User: A tryptophan sits in a helix of my target, an MPN domain-containing protein from Paenibacillus. How do changes to a 75-residue minibinder fare around it?

Target: MGIEGSPFVSHGCSSRTERAELSAETRSQLLDACQSAYPEEACGVLAGDLPGPAANQADGVVRVTAVYPIRNTASDTAAAFSFHPQDWINTLYRIQKNRQSLVGIYHSHPVQPAFPSEADHQGMQFGSAASYWIISLADRACPVIQPYRWENRAFHPLVLA

Starting binder: MNKKRDLEDIRDILDFIFLEILQLILELFKASGLPPKDFSKTMFAFYFIFRSFLDYIERNIEDYDYKNNKKKKKK

The predicted pose of the binder on its target:
């Protein structure tokens, strides 16, 4: 059964985010943060260089230029993640001070592939305009980075460039 | 008078005030001794609700700039 409701904007159309861009340097920073936490789940936020999140997602491309690791305070850090509250707030201040905007949230899967878990689905109860990035270290020599967008209560994969 | 700059200043001030409110809420949780089992999820939800309002303001900034550029060209 199809769901009606996709808006059309005939001029200056906002495009649905379908792709993500990650420079080689930013990719290395992300992977280093995730490898350093292994075998625990790493987590944190991703930022773009423009202060409006919509500006960092123009033309259907989310552009990531900074990685902000945050301590994981989940009771079982190998199986779940939860941001350390003060680190998260401090990171938001840093993003604002740097005239950036939050465009993504990431965590690593130390042993599972880069697919959203049931816990990941539950965590999106309030929705998010930010992209959702999963880094799999199931093969530590060949990490997998898979970004998603959340729409219609589901994760939709983005094409990583 | 640059109304776009005024709107950008308002957005930046509101963003800063919101972060100060988040910090205050964290201090109240610590001072109250309440177990913060879902604190991060609760604050995460508040952050994204607030970002929805800021995104609305930012879209109005972009719309305002577009309309002003059309008015200036029509003179």
């Amino acid at each position: 059964m199809g769901i009606e409701g996709s808006p059309f904007v005939s001029h200056g159309c906002s495009s649905r985010t379908e792709r993500a861009e990650l420079s080689a340097e930013t990719r290395s920073q992300l992977l280093d943060a995730c490898q350093s936490a292994y075998p625990e789940e790493a987590c944190g936020v991703l930022a773009g260089d423009l202060p409006g999140p919509a500006a960092n997602q123009a033309d259907g491309v989310v552009r990531v230029t900074a990685v902000y690791p945050i301590r994981n305070t989940a009771s079982d850090t190998a199986a779940a993640f939860s941001f350390h509250p003060q680190d998260w707030i401090n990171t938001l201040y840093r993003i604002q001070k740097n005239r950036q905007s939050l465009v993504g949230i990431y965590h690593s899967h130390p042993v599972q592939p880069a697919f959203p878990s049931e816990a990941d689905h539950q965590g999106m109860q309030f929705g998010s305009a930010a992209s959702y990035w999963i880094i799999s270290l199931a093969d530590r020599a060949c990490p997998v980075i898979q970004p998603y967008r959340w729409e219609n209560r589901a994760f939709h994969p983005l094409v990583l460039a | 008078m640059n109304k776009k700059r005024d709107l950008e200043d308002i957005r930046d001030i509101l963003d800063f005030i919101f972060l100060e409110i988040l910090q205050l809420i964290l201090e109240l949780f610590k001072a109250s001794g309440l177990p913060p089992k879902d604190f991060s999820k609760t604050m995460f939800a508040f952050y994204f609700i607030f970002r929805s309002f800021l995104d609305y303001i930012e879209r109005n900034i972009e719309d305002y700039d577009y309309k002003n550029n059309k008015k200036k060209k029509k003179k």

Expert: All structures and binding outcomes here are computational estimates, and none has been measured. The tryptophan is W88. Initially, the binder's first helix lies along target I89, Y93 and Q96, while its second meets F83, W88 and L102. Each step alters the incumbent, the best binder so far.

User: Is the D9→E/Y47→L/F48→L variant predicted to bind more strongly?

Expert: No, it is predicted to bind more weakly. Position 9 has no steady contact either way. L47 retains target W88 and L92 but loses L102, L48 keeps only S128, and the binder shifts. The leucines probably fill this largely hydrophobic patch less well than the rings.

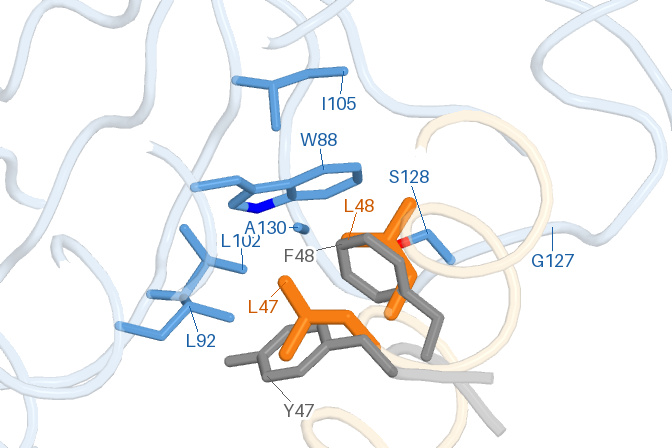
Y47→L/F48→L near target W88, L92 and L102, with old side chains gray, new ones orange and target residues blue. In every panel, a dashed line is a polar contact in that particular model; only those that persist from model to model count as bonds in the text.

User: E20→Q/M43→R/Y47→F: keep or toss?

Expert: Toss; predicted binding worsens sharply. Originally, E20 hydrogen-bonds to target Y93, M43 grazes W88, and Y47 rests against W88, L92 and L102. The variant cannot be placed reliably. Burying arginine's charge beside tryptophan could be costly, but no substitution is isolated.

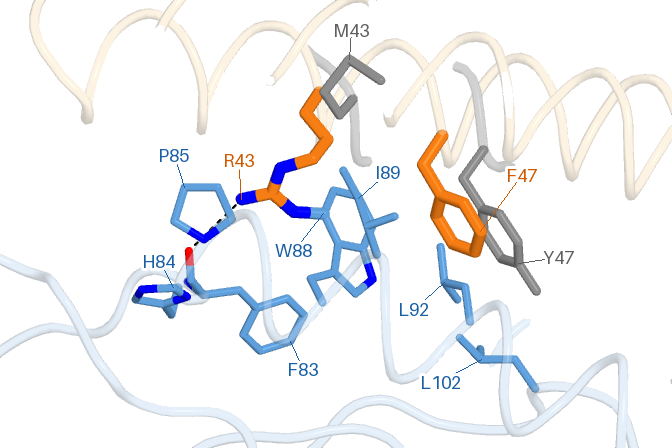
M43→R/Y47→F near target W88, L92 and L102.

User: Does L26→Q give better affinity than the incumbent has?

Expert: No, poorer predicted affinity. Glutamine touches the same target residues as leucine, P85, Q86 and I89, so chemistry is the likely cause: a polar amide suits proline and isoleucine neighbours poorly.

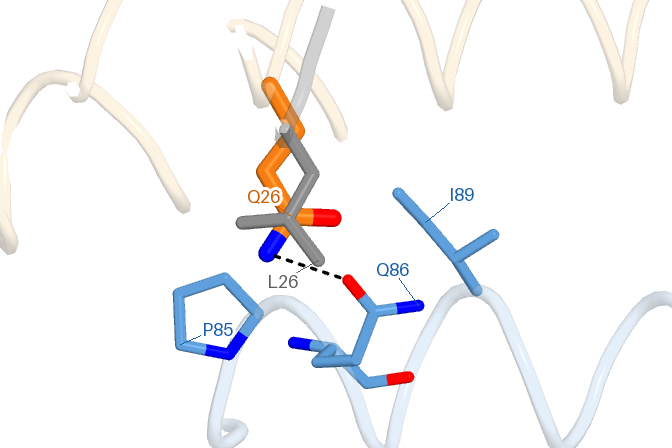
L26→Q beside target P85, Q86 and I89.

User: Does D12→K/M43→E/F44→L hurt or help?

Expert: It hurts badly in the predictions, leaving no dependable placement. Lysine replaces an aspartate salt-bridged to target R99, glutamate brings charge near W88, and leucine replaces a ring touching F83, W88 and I105. Repulsion or buried charge might explain it.

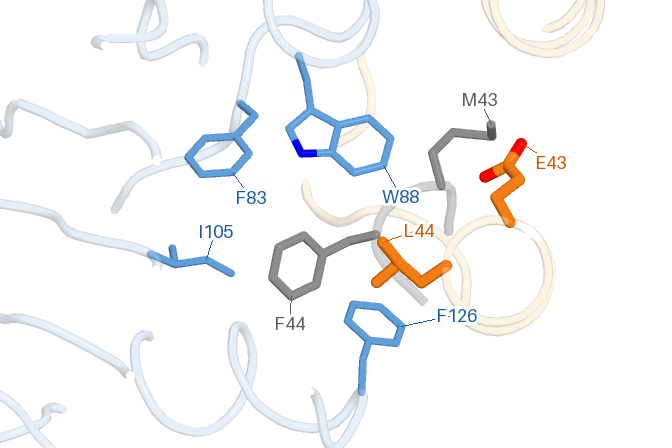
M43→E/F44→L near target F83, W88 and I105.

User: Is F16→Y/E20→G/E58→N expected to bind more strongly?

Expert: No, it looks comparable. Y16 preserves the contacts with target Y93 and Q96, G20 keeps only a backbone hydrogen bond to Y93, and N58 leaves G52. Both glutamate side chains seem dispensable.

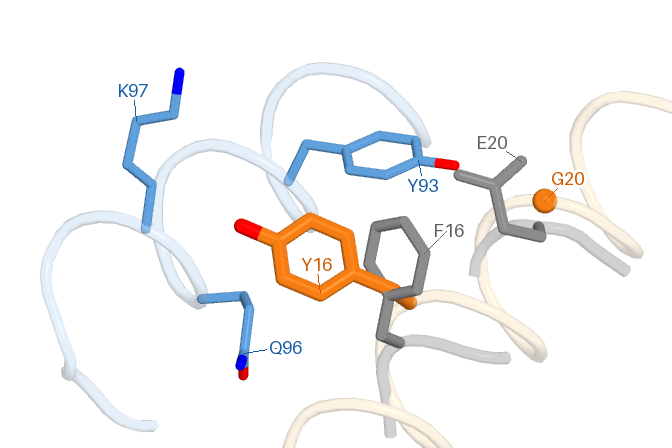
F16→Y/E20→G near target Y93, Q96 and K97.

User: Keep or toss D12→T?

Expert: Either; predicted binding is about the same, so D12 stays. Threonine retains the backbone hydrogen bond to target Q96 but forfeits the R99 salt bridge, which apparently adds little.

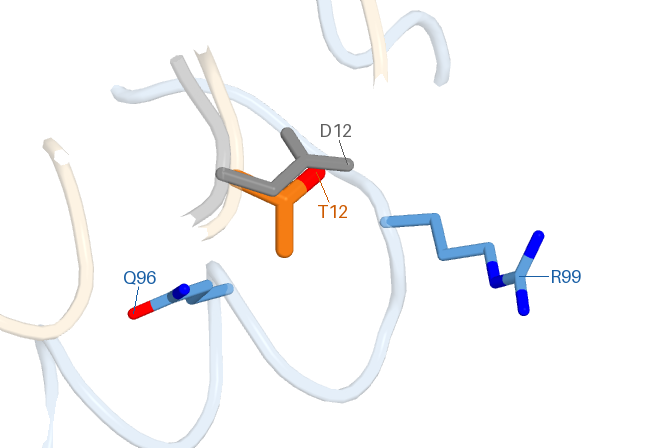
D12→T beside target Q96 and R99.

User: Does L19→H/Q23→L/F44→H improve affinity?

Expert: No, computed affinity falls. H19 gains a hydrogen bond to target N90 but leaves L92 and Q96. L23 cannot make glutamine's bond to Q86, and H44 trades F83, W88 and I105 for F126 as the binder moves. Polar histidines may suit these greasy spots poorly.

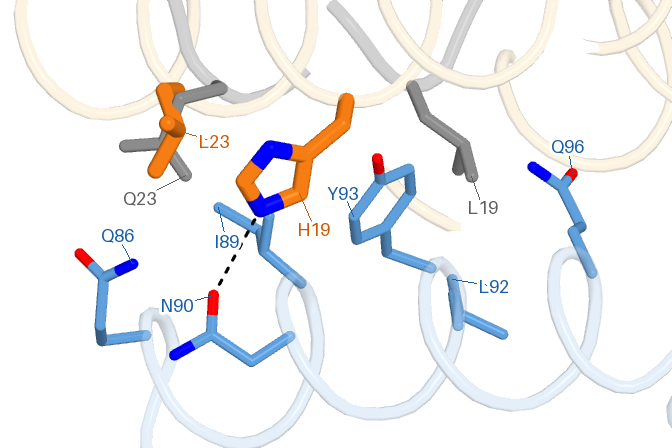
L19→H/Q23→L near target Q86, N90, L92 and Y93.

User: Say whether F44→L alone hurts or helps.

Expert: Neither, by prediction. Leucine loses target F83 and I105 but holds W88, so the ring appears optional. This also points toward the charge changes as the trouble in D12→K/M43→E/F44→L.

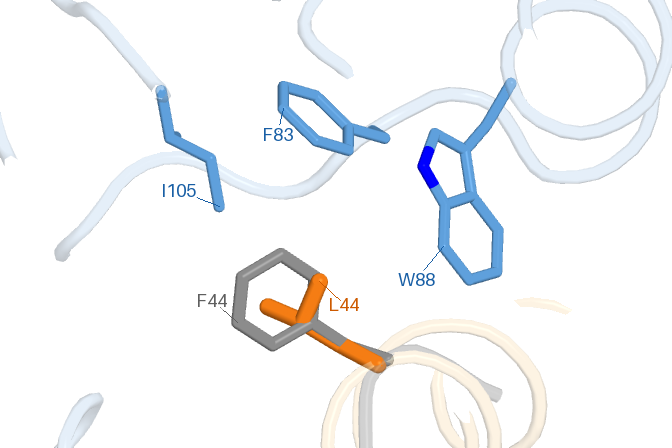
F44→L beside target F83, W88 and I105.

User: Is F39→K/Y47→R/E58→L predicted to bind more strongly?

Expert: No, far more weakly, with no trustworthy modelled arrangement. Positive charges replace the rings that covered target P85, W88, L92 and L102, plausibly a mismatch for that nonpolar surface. E58's contact with target G52 has already looked expendable.

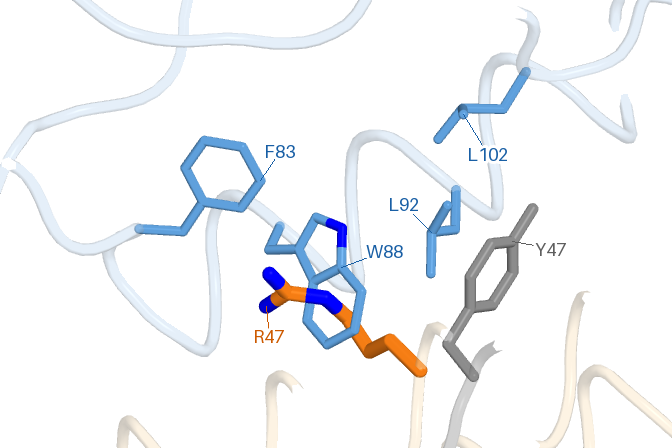
Y47→R near target W88, L92 and L102, with the variant laid onto the earlier design's pose.

User: R11→W/D15→S/E27→F: keep or toss?

Expert: Toss; predicted binding worsens. W11 removes a like charge near target R99 and reaches P53, S15 hydrogen-bonds to Q96, and F27 gives up a faint touch on Q86. These mostly favorable-looking changes do not explain the decline.

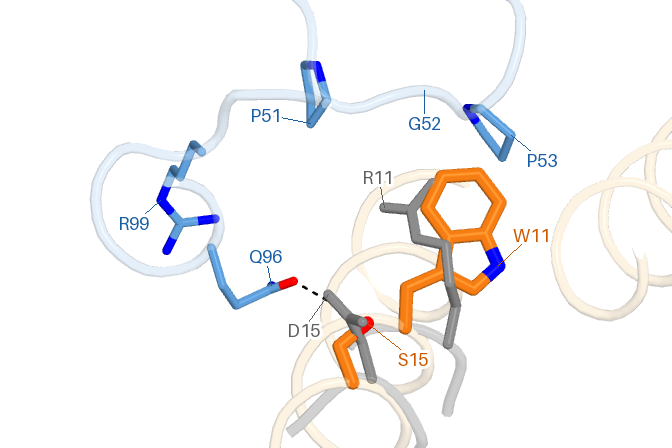
R11→W/D15→S near target P53, Q96 and R99.

User: Does L19→I give better affinity?

Expert: Yes, better predicted affinity, making this the new incumbent. Isoleucine meets target L92, Y93 and Q96 just as leucine does, although backbone hydrogen bonds to Y93 and binder D12's salt bridge disappear. Its branched shape may fit more snugly, but the contacts alone don't show why.

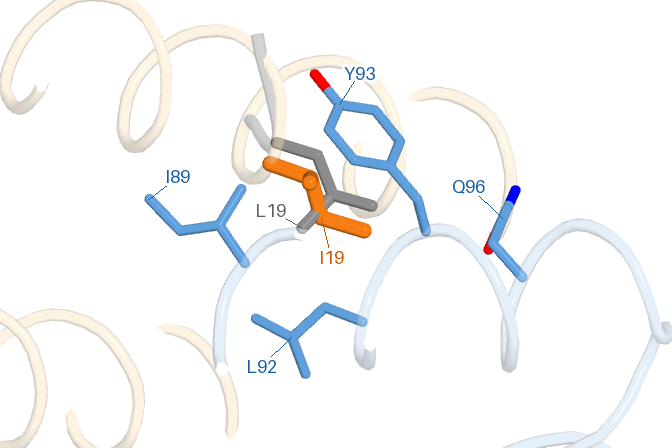
L19→I beside target L92, Y93 and Q96.

User: Does Q23→W/K30→M/Y56→I hurt or help?

Expert: It hurts predicted binding greatly. W23 touches target Q86 and I89 without glutamine's hydrogen bond, while M30 and I56 lose contacts with Q86 and F8, respectively. The binder shifts, shedding interactions with Y93 and Q96, perhaps pushed by the bulky tryptophan.

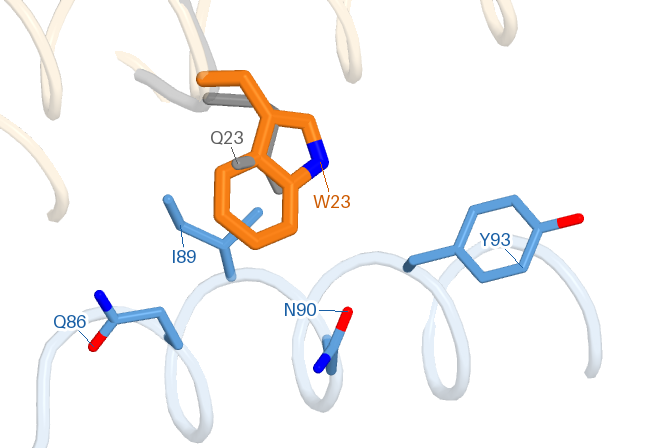
Q23→W near target Q86, I89 and Y93.

User: Is R11→F/E58→M/R59→K expected to bind more strongly?

Expert: No, comparably, so the incumbent stands. Contacts with the target's P51, G52 and A54 vanish, while binder D9 gains a salt bridge to R99. Those lost contacts may matter little, or the bridge may compensate.

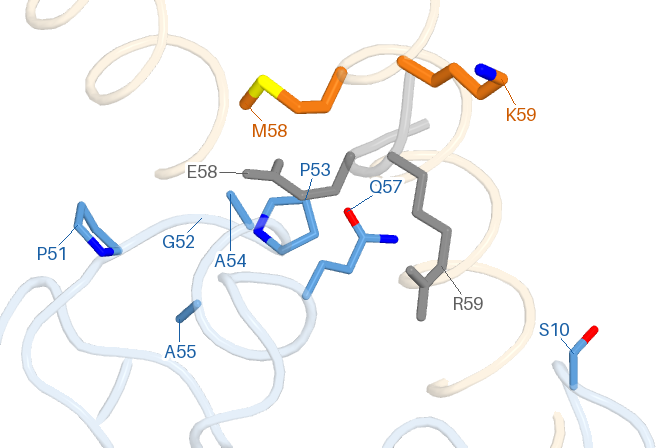
E58→M/R59→K near target P51, G52 and A54.

User: Keep or toss D15→N/S52→K/E58→L?

Expert: Either; predicted binding is essentially unchanged, and the incumbent remains. N15 brushes target Q96 as aspartate does, position 52 stays unengaged, and L58 releases G52 and A54, again suggesting that position 58 contributes little.

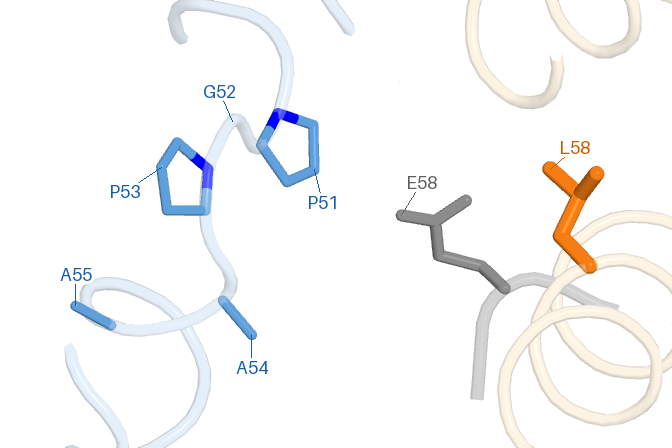
E58→L near target G52, P53 and A54.

User: Does F16→N/E20→D/F44→V improve affinity?

Expert: Yes, computed affinity rises, and all three carry forward. N16 only skims target Q96, D20 keeps the hydrogen bond to Y93 with less packing, and V44 holds W88 while releasing F83 and I105. Binder D12 regains its R99 salt bridge. Smaller side chains may let the helices settle better, though none earns individual credit.

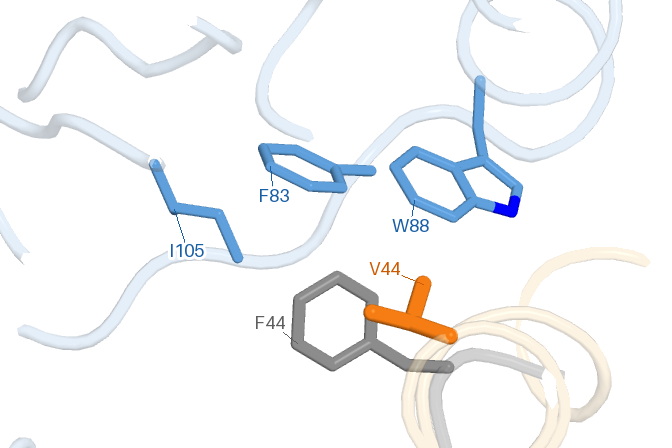
F44→V beside target F83, W88 and I105.

User: Say whether R11→D/L24→A/R51→Q hurts or helps.

Expert: It helps predicted binding and becomes the incumbent. D11 gives up a hydrogen bond to target P51's backbone and lies near R99, while position 24 remains out of contact. Q51 turns a faint touch on P53 into packing and hydrogen-bonds to Q96. The binder shifts: its D15 takes over the R99 salt bridge, and its F18 replaces I19 against L92. Removing positive charge near R99 may contribute, though that alone cannot be the explanation, since the R11→W and R11→F variants bring no gain.

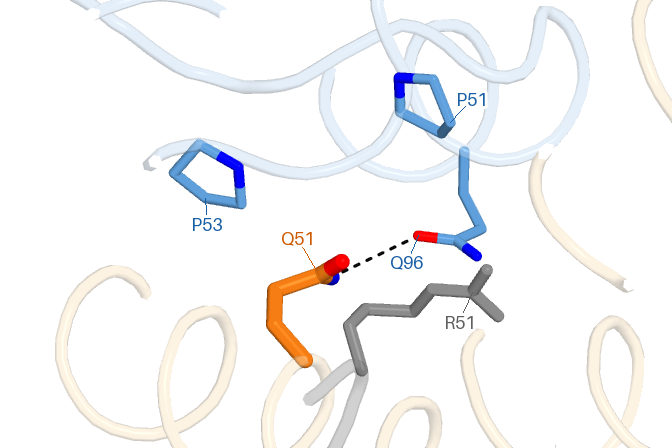
R51→Q near target P51, P53 and Q96, with the old binder laid onto the new pose.

User: Which design is best overall?

Expert: The one carrying R11→D/F16→N/L19→I/E20→D/L24→A/F44→V/R51→Q. It is predicted to bind far better than the start, with a confidently modelled interface.

Final binder: MNKKRDLEDIDDILDNIFIDILQAILELFKASGLPPKDFSKTMVAFYFIFQSFLDYIERNIEDYDYKNNKKKKKK

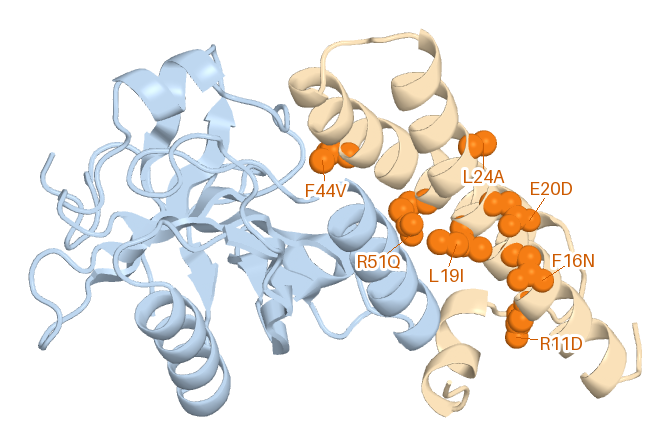
The whole final complex, target pale blue and binder pale orange, with side chains that differ from the start as orange spheres.

User: What does this target want from a binder?

Expert: The predictions favor nonpolar cover for its P85, W88, I89, L92 and Y93. In the first helix, binder F18, I19, L22 and L26 supply that, with the clearest evidence for isoleucine at 19 and leucine over glutamine at 26. In the second, F39, M43 and a modest side chain such as V44 surround target W88, while aromatic Y47 and F48 reach L102.

At the rim, the best model pairs binder D15 with target R99 and binder Q51 with target Q96. Positions 20 and 58 look tolerant. The predictions discourage charge at 39, 43 or 47, shrinking both 47 and 48, histidines at 19 and 44, and tryptophan at 23, though each of those warnings rests on combined substitutions.